Changes to a minibinder against a Bacillota nucleotidyltransferase domain-containing protein

Target sequence: MKLTRLEQEVLNQFVSHLGQVCPKQIRSVILYGSKARGDSTPDSDLDILLLVKDRRQIDRDKIYDFILDAELEHSIDISLSIYDAKEFDRMTRWQIPFAANVARDGEVLWRV

Starting binder sequence: MNIRAKAQVDGNLVRYAALVDGRYVRMRVPVSPEEAERIRSASKSEAKRLYDRILRQNLPELLRLAQ

Computed backbone of the complex, before any changes:
């Protein structure tokens, strides 16, 4: 995992924001993709997986407000994937390629 | 007039955040499932072109929101 200081600060603020706007919904926050592997370029997104209790209860407006503000202010692109934790567990058991890639390369930023 | 904007597609919704002469504005534009998939599967540069086109088509609403 190779993140700039600014990227780390933005991700720390993002995790805090998620706790505020989605209380009791967030089960884990996982960085995956090239930033987690350490083979990113400056143009690479921060690929974030959000595992939640019930994605239908998530305030996507407030989450994306943060993401787009980070892009405007810092040119840090966050690419977000949101899954129910139970669904993702099934994907992992069934070795769905996306879940396998996260299991191989993912870095847990926060978990309940 | 100086407009700087960023966008991401979320389901069938394109979400914009913009600075219009220094004022923060948020705009959400519904798109067809086909357009949403075009954006998701596009290269970064092609996605930017698609976002820019949609923004231009919705510029009156963006400016109204910036008032």
């Amino acid at each position: 995992m190779k993140l700039t200081r600014l990227e780390q600060e933005v991700l720390n603020q993002f995790v805090s924001h998620l706790g505020q706007v989605c209380p009791k919904q967030i089960r884990s926050v996982i960085l995956y993709g090239s930033k987690a592997r350490g083979d990113s370029t400056p143009d690479s997104d921060l690929d974030i997986l959000l595992l939640v209790k019930d994605r239908r209860q998530i305030d996507r407006d407030k989450i994306y407000d943060f993401i787009l503000d980070a892009e405007l202010e810092h040119s840090i692109d966050i690419s977000l994937s949101i899954y129910d934790a139970k669904e993702f567990d099934r994907m992992t058991r069934w070795q769905i390629p996306f879940a396998a890639n996260v299991a191989r390369d993912g870095e847990v930023l926060w978990r309940v | 007039m100086n407009i700087r904007a960023k966008a991401q597609v979320d389901g069938n919704l394109v979400r914009y955040a913009a600075l219009v002469d220094g004022r923060y504005v948020r705009m959400r534009v519904p798109v067809s499932p086909e357009e949403a998939e075009r954006i998701r599967s596009a290269s970064k540069s092609e996605a930017k072109r698609l976002y820019d086109r949609i923004l231009r088509q919705n510029l009156p609403e963006l400016l109204r929101l910036a008032q």

Every structure and binding outcome here is a computed prediction, and none has been measured.

1. How does the binder mutant p.Arg26Lys + p.Lys44Glu compare with the starting sequence? Result: It ranks lower. In the parent, Arg26 on strand 3 forms salt bridges with target Asp65 and Asp69, and Lys44 on helix 2 with target Asp45 and Asp77. The mutant docks differently, with Lys26 meeting target Glu71 and Asp77 and Glu44 finding no lasting partner. Charge repulsion at position 44 may contribute.

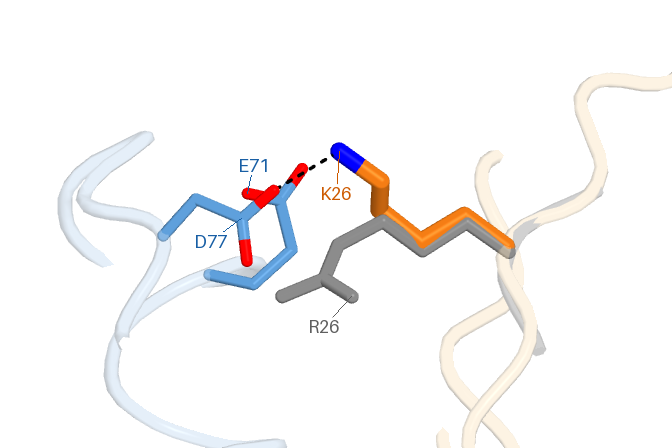
The p.Arg26Lys change near target Glu71 and Asp77, with the old binder overlaid on the new pose (old side chain gray, new orange, target residues blue). Here and below, any dashes link polar atoms that lie close in one sampled model; the discussion ignores those that don't recur across predictions.

2. What follows from p.Arg15Lys + p.Ala18Val, both on strand 2? Result: A large predicted loss. The parent's Arg15 lies against target Arg60, Asp61 and Tyr64, pairing with the aspartate, while Ala18 only grazes target Leu72. The mutant cannot be placed reliably. Lysine keeps the charge but lacks arginine's flat, hydrogen-bonding head, though either change could be responsible.

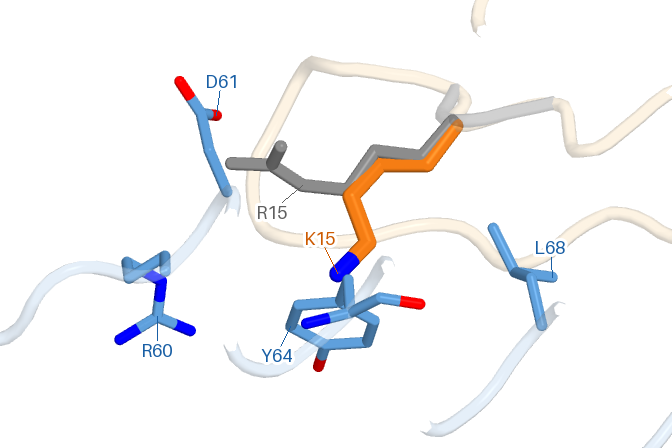
The p.Arg15Lys change, overlaid on the parent pose, with target Arg60, Asp61, Tyr64 and Leu68.

3. How does p.Ala7Leu + p.Ala17Tyr fare? Result: It is predicted to bind far worse. Ala17 on strand 2 rests against target Leu68, which Ala7 on strand 1 just brushes. No dependable complex emerges. A tyrosine ring may be too bulky where the binder's sheet meets the target's helix.

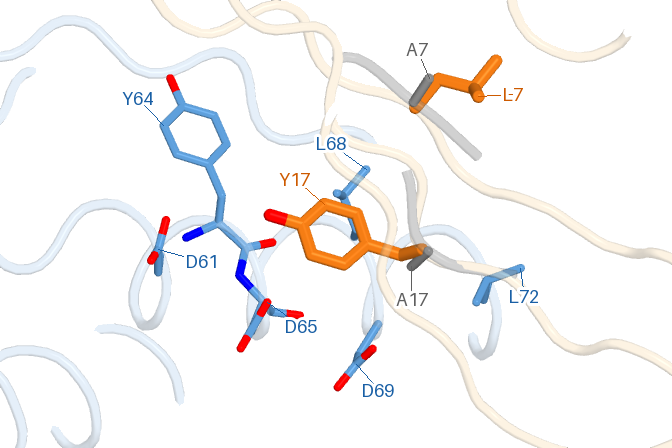
The p.Ala17Tyr and p.Ala7Leu changes, overlaid on the parent pose, near target Tyr64, Asp65, Leu68 and Leu72.

4. What is the effect of p.Lys6Tyr + p.Arg26Tyr? Result: Predicted binding is greatly reduced. Lys6 on strand 1 normally lies along target Glu71 and Leu72, and Arg26 pairs with target Asp65 and Asp69. The mutant's placement is uncertain. Rigid, neutral rings may fit this acidic surface less well than flexible side chains do.

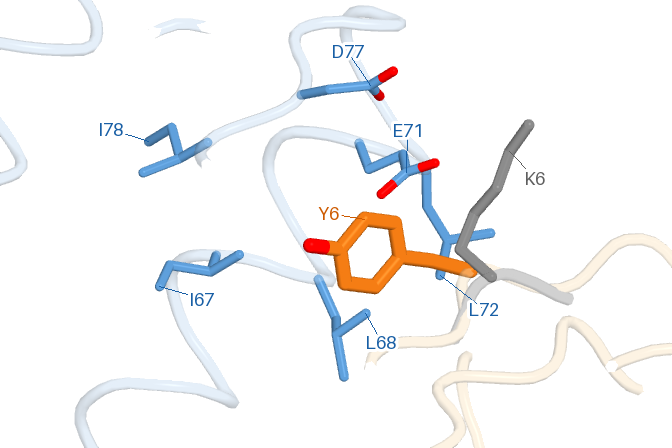
The p.Lys6Tyr change, overlaid on the parent pose, near target Leu68, Glu71, Leu72 and Asp77.

5. Where does p.Ala5Leu + p.Lys44Leu rank? Result: Far lower than the parent sequence. Ala5 on strand 1 has only a glancing contact with target Leu72, whereas Lys44 hydrogen-bonds to the backbone of target Asp43 and pairs with Asp45 and Asp77. No trustworthy pose is found. Leucine cannot form those salt bridges, a plausible cause.

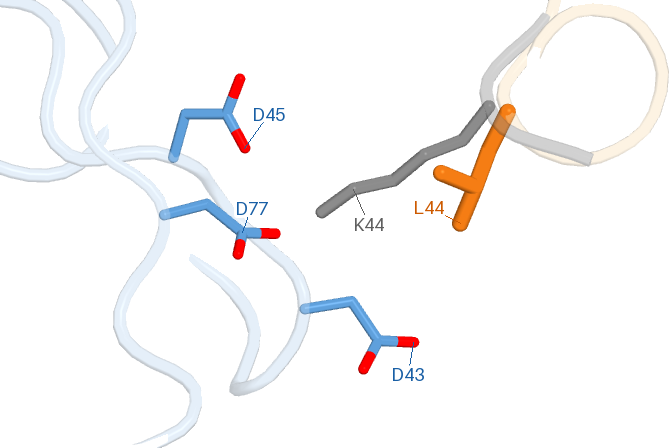
The p.Lys44Leu change, overlaid on the parent pose, with target Asp43, Asp45 and Asp77.

6. What happens with p.Gln8Lys + p.Lys44Pro? Result: The predicted loss is large. Gln8 on strand 1 sits against target Tyr64 and Leu68 and hydrogen-bonds to the backbone of target Ile78. The mutant binds in another position, where Lys8 meets target Leu72 and Glu73 and Pro44 has no consistent contact. Proline removes the charge and may also distort helix 2.

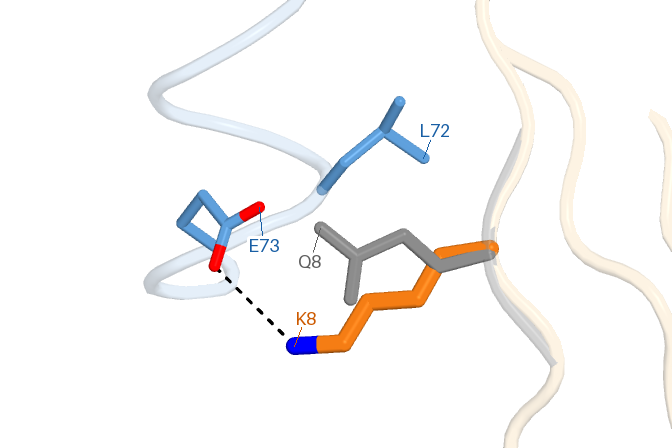
The p.Gln8Lys change near target Leu72 and Glu73, with the old binder overlaid on the new pose.

7. How does p.Gln8Lys + p.Ala17Lys compare? Result: It is predicted to bind much worse. Both original residues touch target Leu68. In an altered pose, Lys8 pairs with target Asp45 and Asp77, and Lys17 with target Glu71 while bonding to the Ile78 backbone. New salt bridges do not guarantee a gain, and here they seem to displace a better fit against a nonpolar patch.

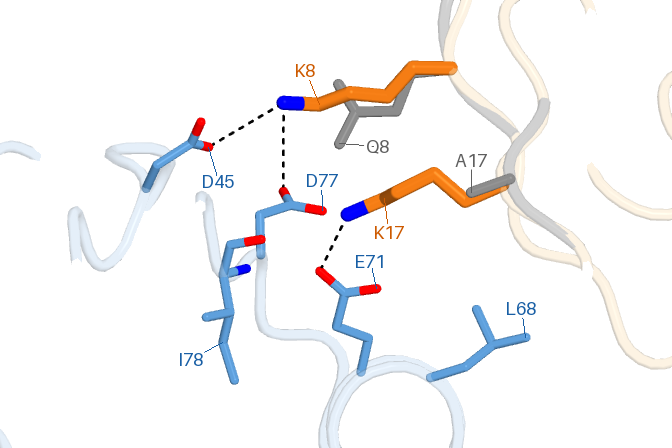
The p.Gln8Lys and p.Ala17Lys changes near target Asp45, Glu71, Asp77 and Ile78, with the old binder overlaid on the new pose.

8. What does p.Arg15Lys + p.Arg26Ser do? Result: The mutant ranks much lower. The two arginines pair with target Asp61, Asp65 and Asp69 along one helix, and with both replaced the docking is unresolved. Serine may be too short to reach its partners, although the lysine is also a suspect, as in mutant 2.

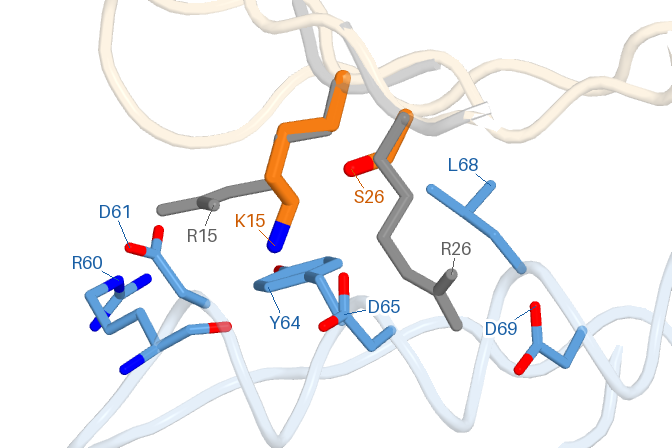
The p.Arg15Lys and p.Arg26Ser changes, overlaid on the parent pose, near target Asp61, Tyr64, Asp65 and Asp69.

9. What is the outcome of p.Gln8Ala + p.Arg26Gln? Result: Predicted binding falls sharply. Alanine offers less surface than Gln8 to target Tyr64 and Leu68, and glutamine lacks the charge that Arg26 presents to target Asp65 and Asp69. With no credible pose, the two effects cannot be separated.

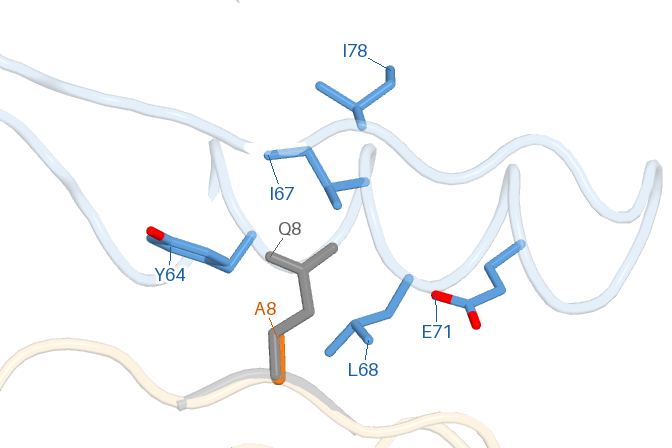
The p.Gln8Ala change, overlaid on the parent pose, near target Tyr64, Leu68 and Ile78.

10. How do the neighboring changes p.Ala7Gln + p.Gln8Thr fare? Result: They bring a large predicted loss, and the binder has no well-defined position. Ala7 contributes only a faint touch on target Leu68, so the loss of Gln8 is the likelier explanation. Short, branched threonine may not span the space between target Tyr64, Leu68 and Ile78.

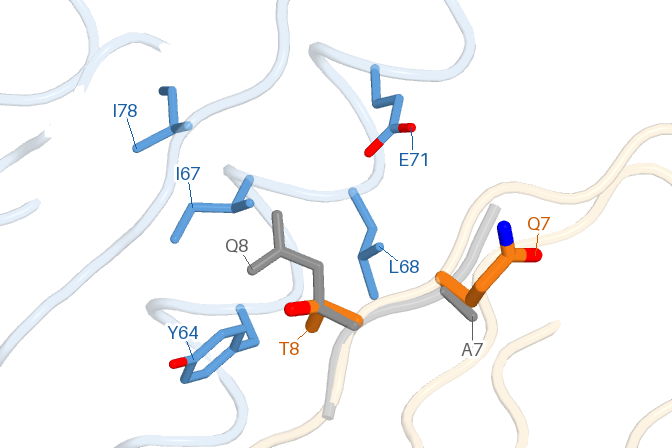
The p.Gln8Thr and p.Ala7Gln changes, overlaid on the parent pose, near target Tyr64, Leu68 and Ile78.

11. Where does p.Ala18Trp + p.Lys44Asn stand? Result: It ranks lower. The pose shifts, and neither new residue stays in contact with the target. Trp18 loses even alanine's slight touch on target Leu72, and neutral Asn44 does not replace lysine's links to target Asp43, Asp45 and Asp77.

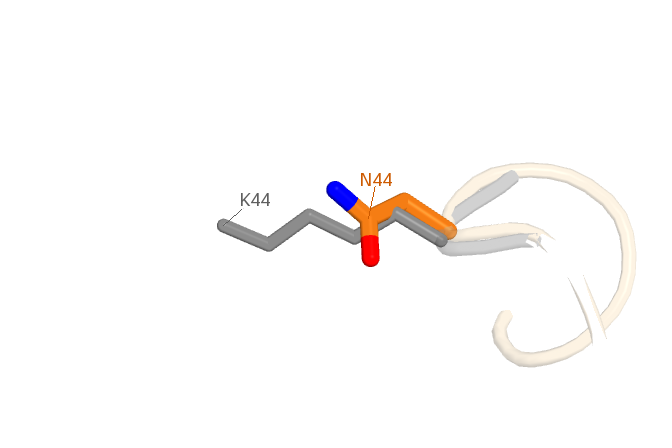
The p.Lys44Asn change, with the old binder overlaid on the new pose and no target residue close enough to draw.

12. What follows from p.Arg4Val + p.Arg15Val? Result: A predicted gain, and this mutant becomes the parent sequence. Arg4 on strand 1 lies against target Leu72 and bonds to its backbone, whereas Val4 hardly reaches it. Val15 gives up the salt bridge to target Asp61, but touches target Leu68 and removes a positive charge from beside target Arg60. Elsewhere, binder Lys6 gains links to target Asp77 and the Ile76 backbone, and binder Gln8 reaches target Ile67. Strand 1 may be seating better, though neither valine can be credited alone.

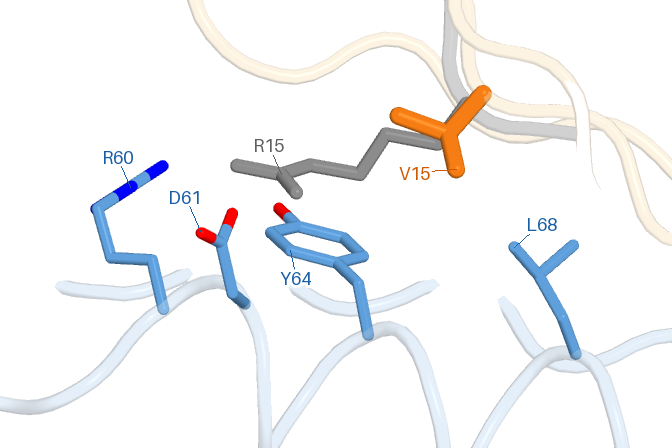
The p.Arg15Val change with target Arg60, Asp61, Tyr64 and Leu68.

13. How does p.Lys6His + p.Asp10Tyr compare with this parent? Result: It is predicted to bind far worse. Lys6 pairs with target Asp77, and Asp10, also on strand 1, pairs with target Arg60 beside Tyr64. The mutant yields no reliable arrangement. Tyrosine and mostly neutral histidine probably cannot sustain these salt bridges.

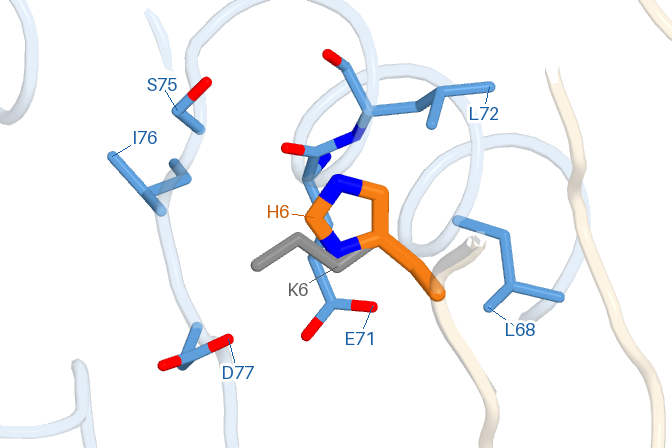
The p.Lys6His change, overlaid on the parent pose, near target Glu71, Leu72, Ile76 and Asp77.

14. What is the effect of p.Lys6Arg + p.Lys44Arg? Result: Predicted binding is greatly reduced. Both lysines converge on target Asp77, with Lys6 also bonding to the target's Ile76 backbone and Lys44 to its Asp43 backbone. The mutant keeps both charges, yet its docking is uncertain. Arginine's broader head may not fit at one or both sites.

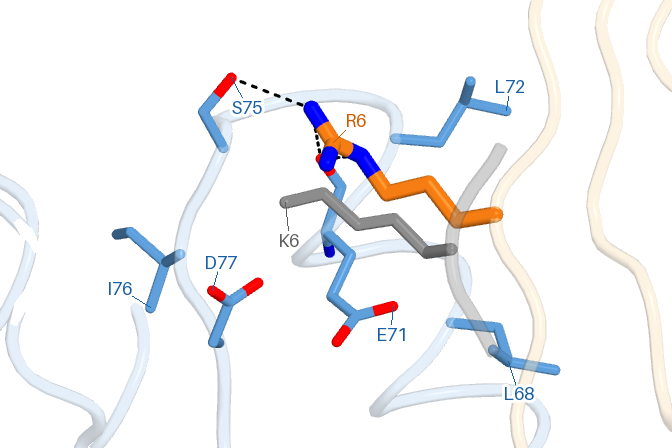
The p.Lys6Arg change near target Glu71, Leu72, Ile76 and Asp77.

15. What happens with p.Arg26Tyr + p.Arg28His, both on strand 3? Result: The mutant ranks far lower. In this parent, both arginines pair with target Asp65, and Arg26 also with target Asp69. No convincing complex forms in the model, perhaps because two rings serve these carboxylates poorly.

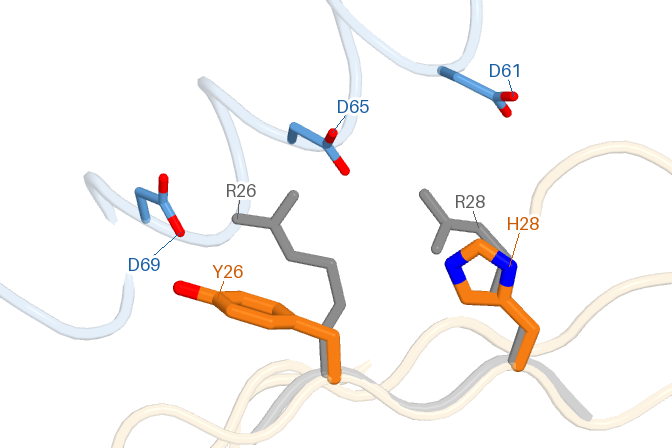
The p.Arg26Tyr and p.Arg28His changes, overlaid on the parent pose, with target Asp61, Asp65 and Asp69.

16. How does p.Val15Arg + p.Arg26Gln fare? Result: Predicted binding is greatly improved, making this the parent sequence. Position 15 leaves target Leu68, and the restored arginine again lies against target Tyr64 and pairs with Asp61. Gln26 trades two salt bridges for a hydrogen bond to target Asp65. Binder Asp10 also loses an unfavorable approach to target Asp61. The credit cannot be divided, but Gln26 is tolerated here, which casts suspicion on Ala8 in mutant 9, albeit in a different background.

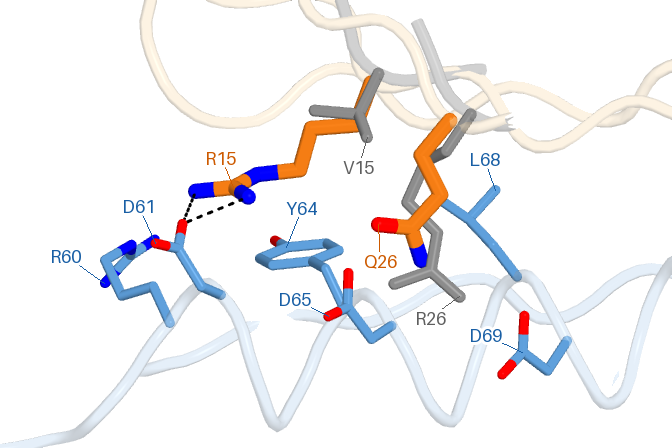
The p.Val15Arg and p.Arg26Gln changes near target Asp61, Tyr64, Asp65 and Asp69.

17. Where does p.Gln26Asn + p.Arg28His rank? Result: Much lower than its parent. The shorter Asn26 still touches target Asp65 but hydrogen-bonds to Asp69 instead. His28 bonds to target Asp65 and loses arginine's salt bridge to Asp61. Binder Lys6 also loses its bond to the target's Ile76 backbone, and binder Gln8 parts from target Tyr64 and Ile67, suggesting that strand 3 affects how strand 1 sits.

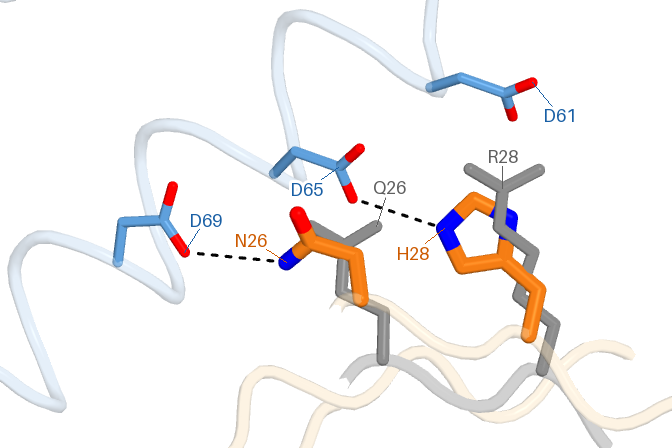
The p.Arg28His and p.Gln26Asn changes with target Asp61, Asp65 and Asp69.

18. What does p.Ala17Asn + p.Lys44His do? Result: It produces a large predicted loss, with no dependable placement. Asparagine brings a polar group to where Ala17 nestles against target Leu68 and Leu72. Histidine probably lacks the reach and steady charge that Lys44 offers target Asp45 and Asp77. Either could matter.

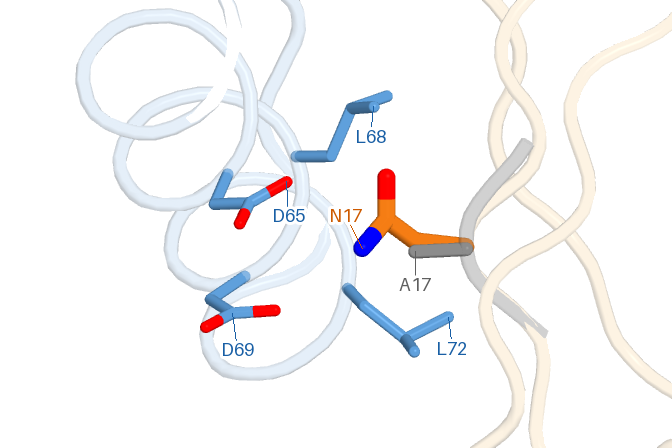
The p.Ala17Asn change, overlaid on the parent pose, with target Asp65, Leu68, Asp69 and Leu72.

19. What is the outcome of p.Lys6Asn + p.Arg28Tyr? Result: The mutant is predicted to bind much worse, and its pose is unresolved. The changes remove the charges that pair Lys6 with target Asp77 and Arg28 with target Asp61. Asparagine may also be too short to lie along target Glu71 and Leu72.

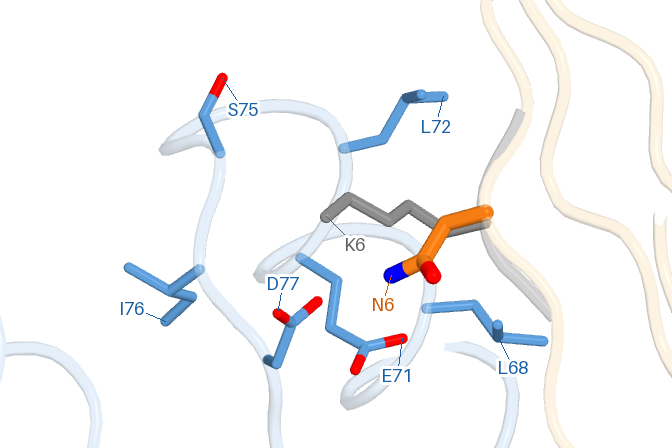
The p.Lys6Asn change, overlaid on the parent pose, near target Glu71, Leu72, Ile76 and Asp77.

The best design overall is mutant 16, which differs from the start by p.Arg4Val + p.Arg26Gln. It has a confidently modelled interface and is predicted to bind far better than the starting binder.

Final binder sequence: MNIVAKAQVDGNLVRYAALVDGRYVQMRVPVSPEEAERIRSASKSEAKRLYDRILRQNLPELLRLAQ

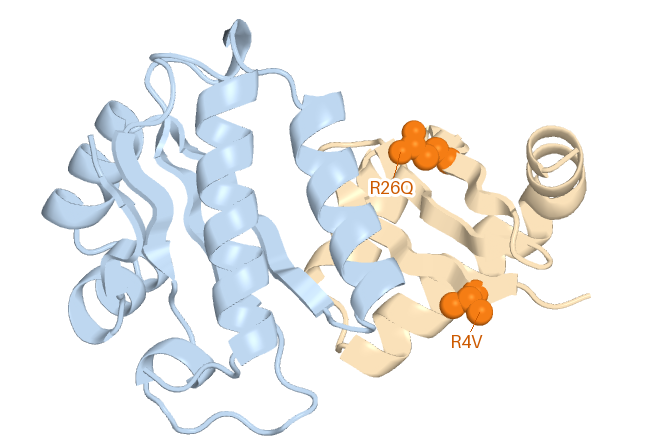
The whole final complex, with the target pale blue, the binder pale orange and the side chains that differ from the start as orange spheres.

Against this target, the predictions favor a sheet laid along the helix from Arg60 to Leu72, with a close fit in the middle and matched charges around it. In the middle, binder Gln8 meets target Tyr64, Ile67 and Leu68 and hydrogen-bonds to Glu71 and the Ile78 backbone. Small, nonpolar binder Ala17 fits against target Leu68 and Leu72, and binder Tyr24 covers target Leu72 and bonds to Asp69.

At one end, the favored binder residues are Asp10 for target Arg60, and Arg15 and Arg28 for target Asp61, with neutral Gln26 serving target Asp65. At the other, binder Lys6 and Lys44 share target Asp77, and Lys44 also engages target Asp43 and Asp45. Binder position 4 does not need its arginine.

Since every mutant carries two changes, the cautions for single positions are inferences. The predictions argue against replacing Gln8 or either interface lysine, even when arginine preserves the lysine's charge. They also disfavor bulky or polar side chains at binder position 17, lysine at 15, and rings at 26 or 28. Acidic as the target surface is, added positive charge is no substitute for a side chain that fits.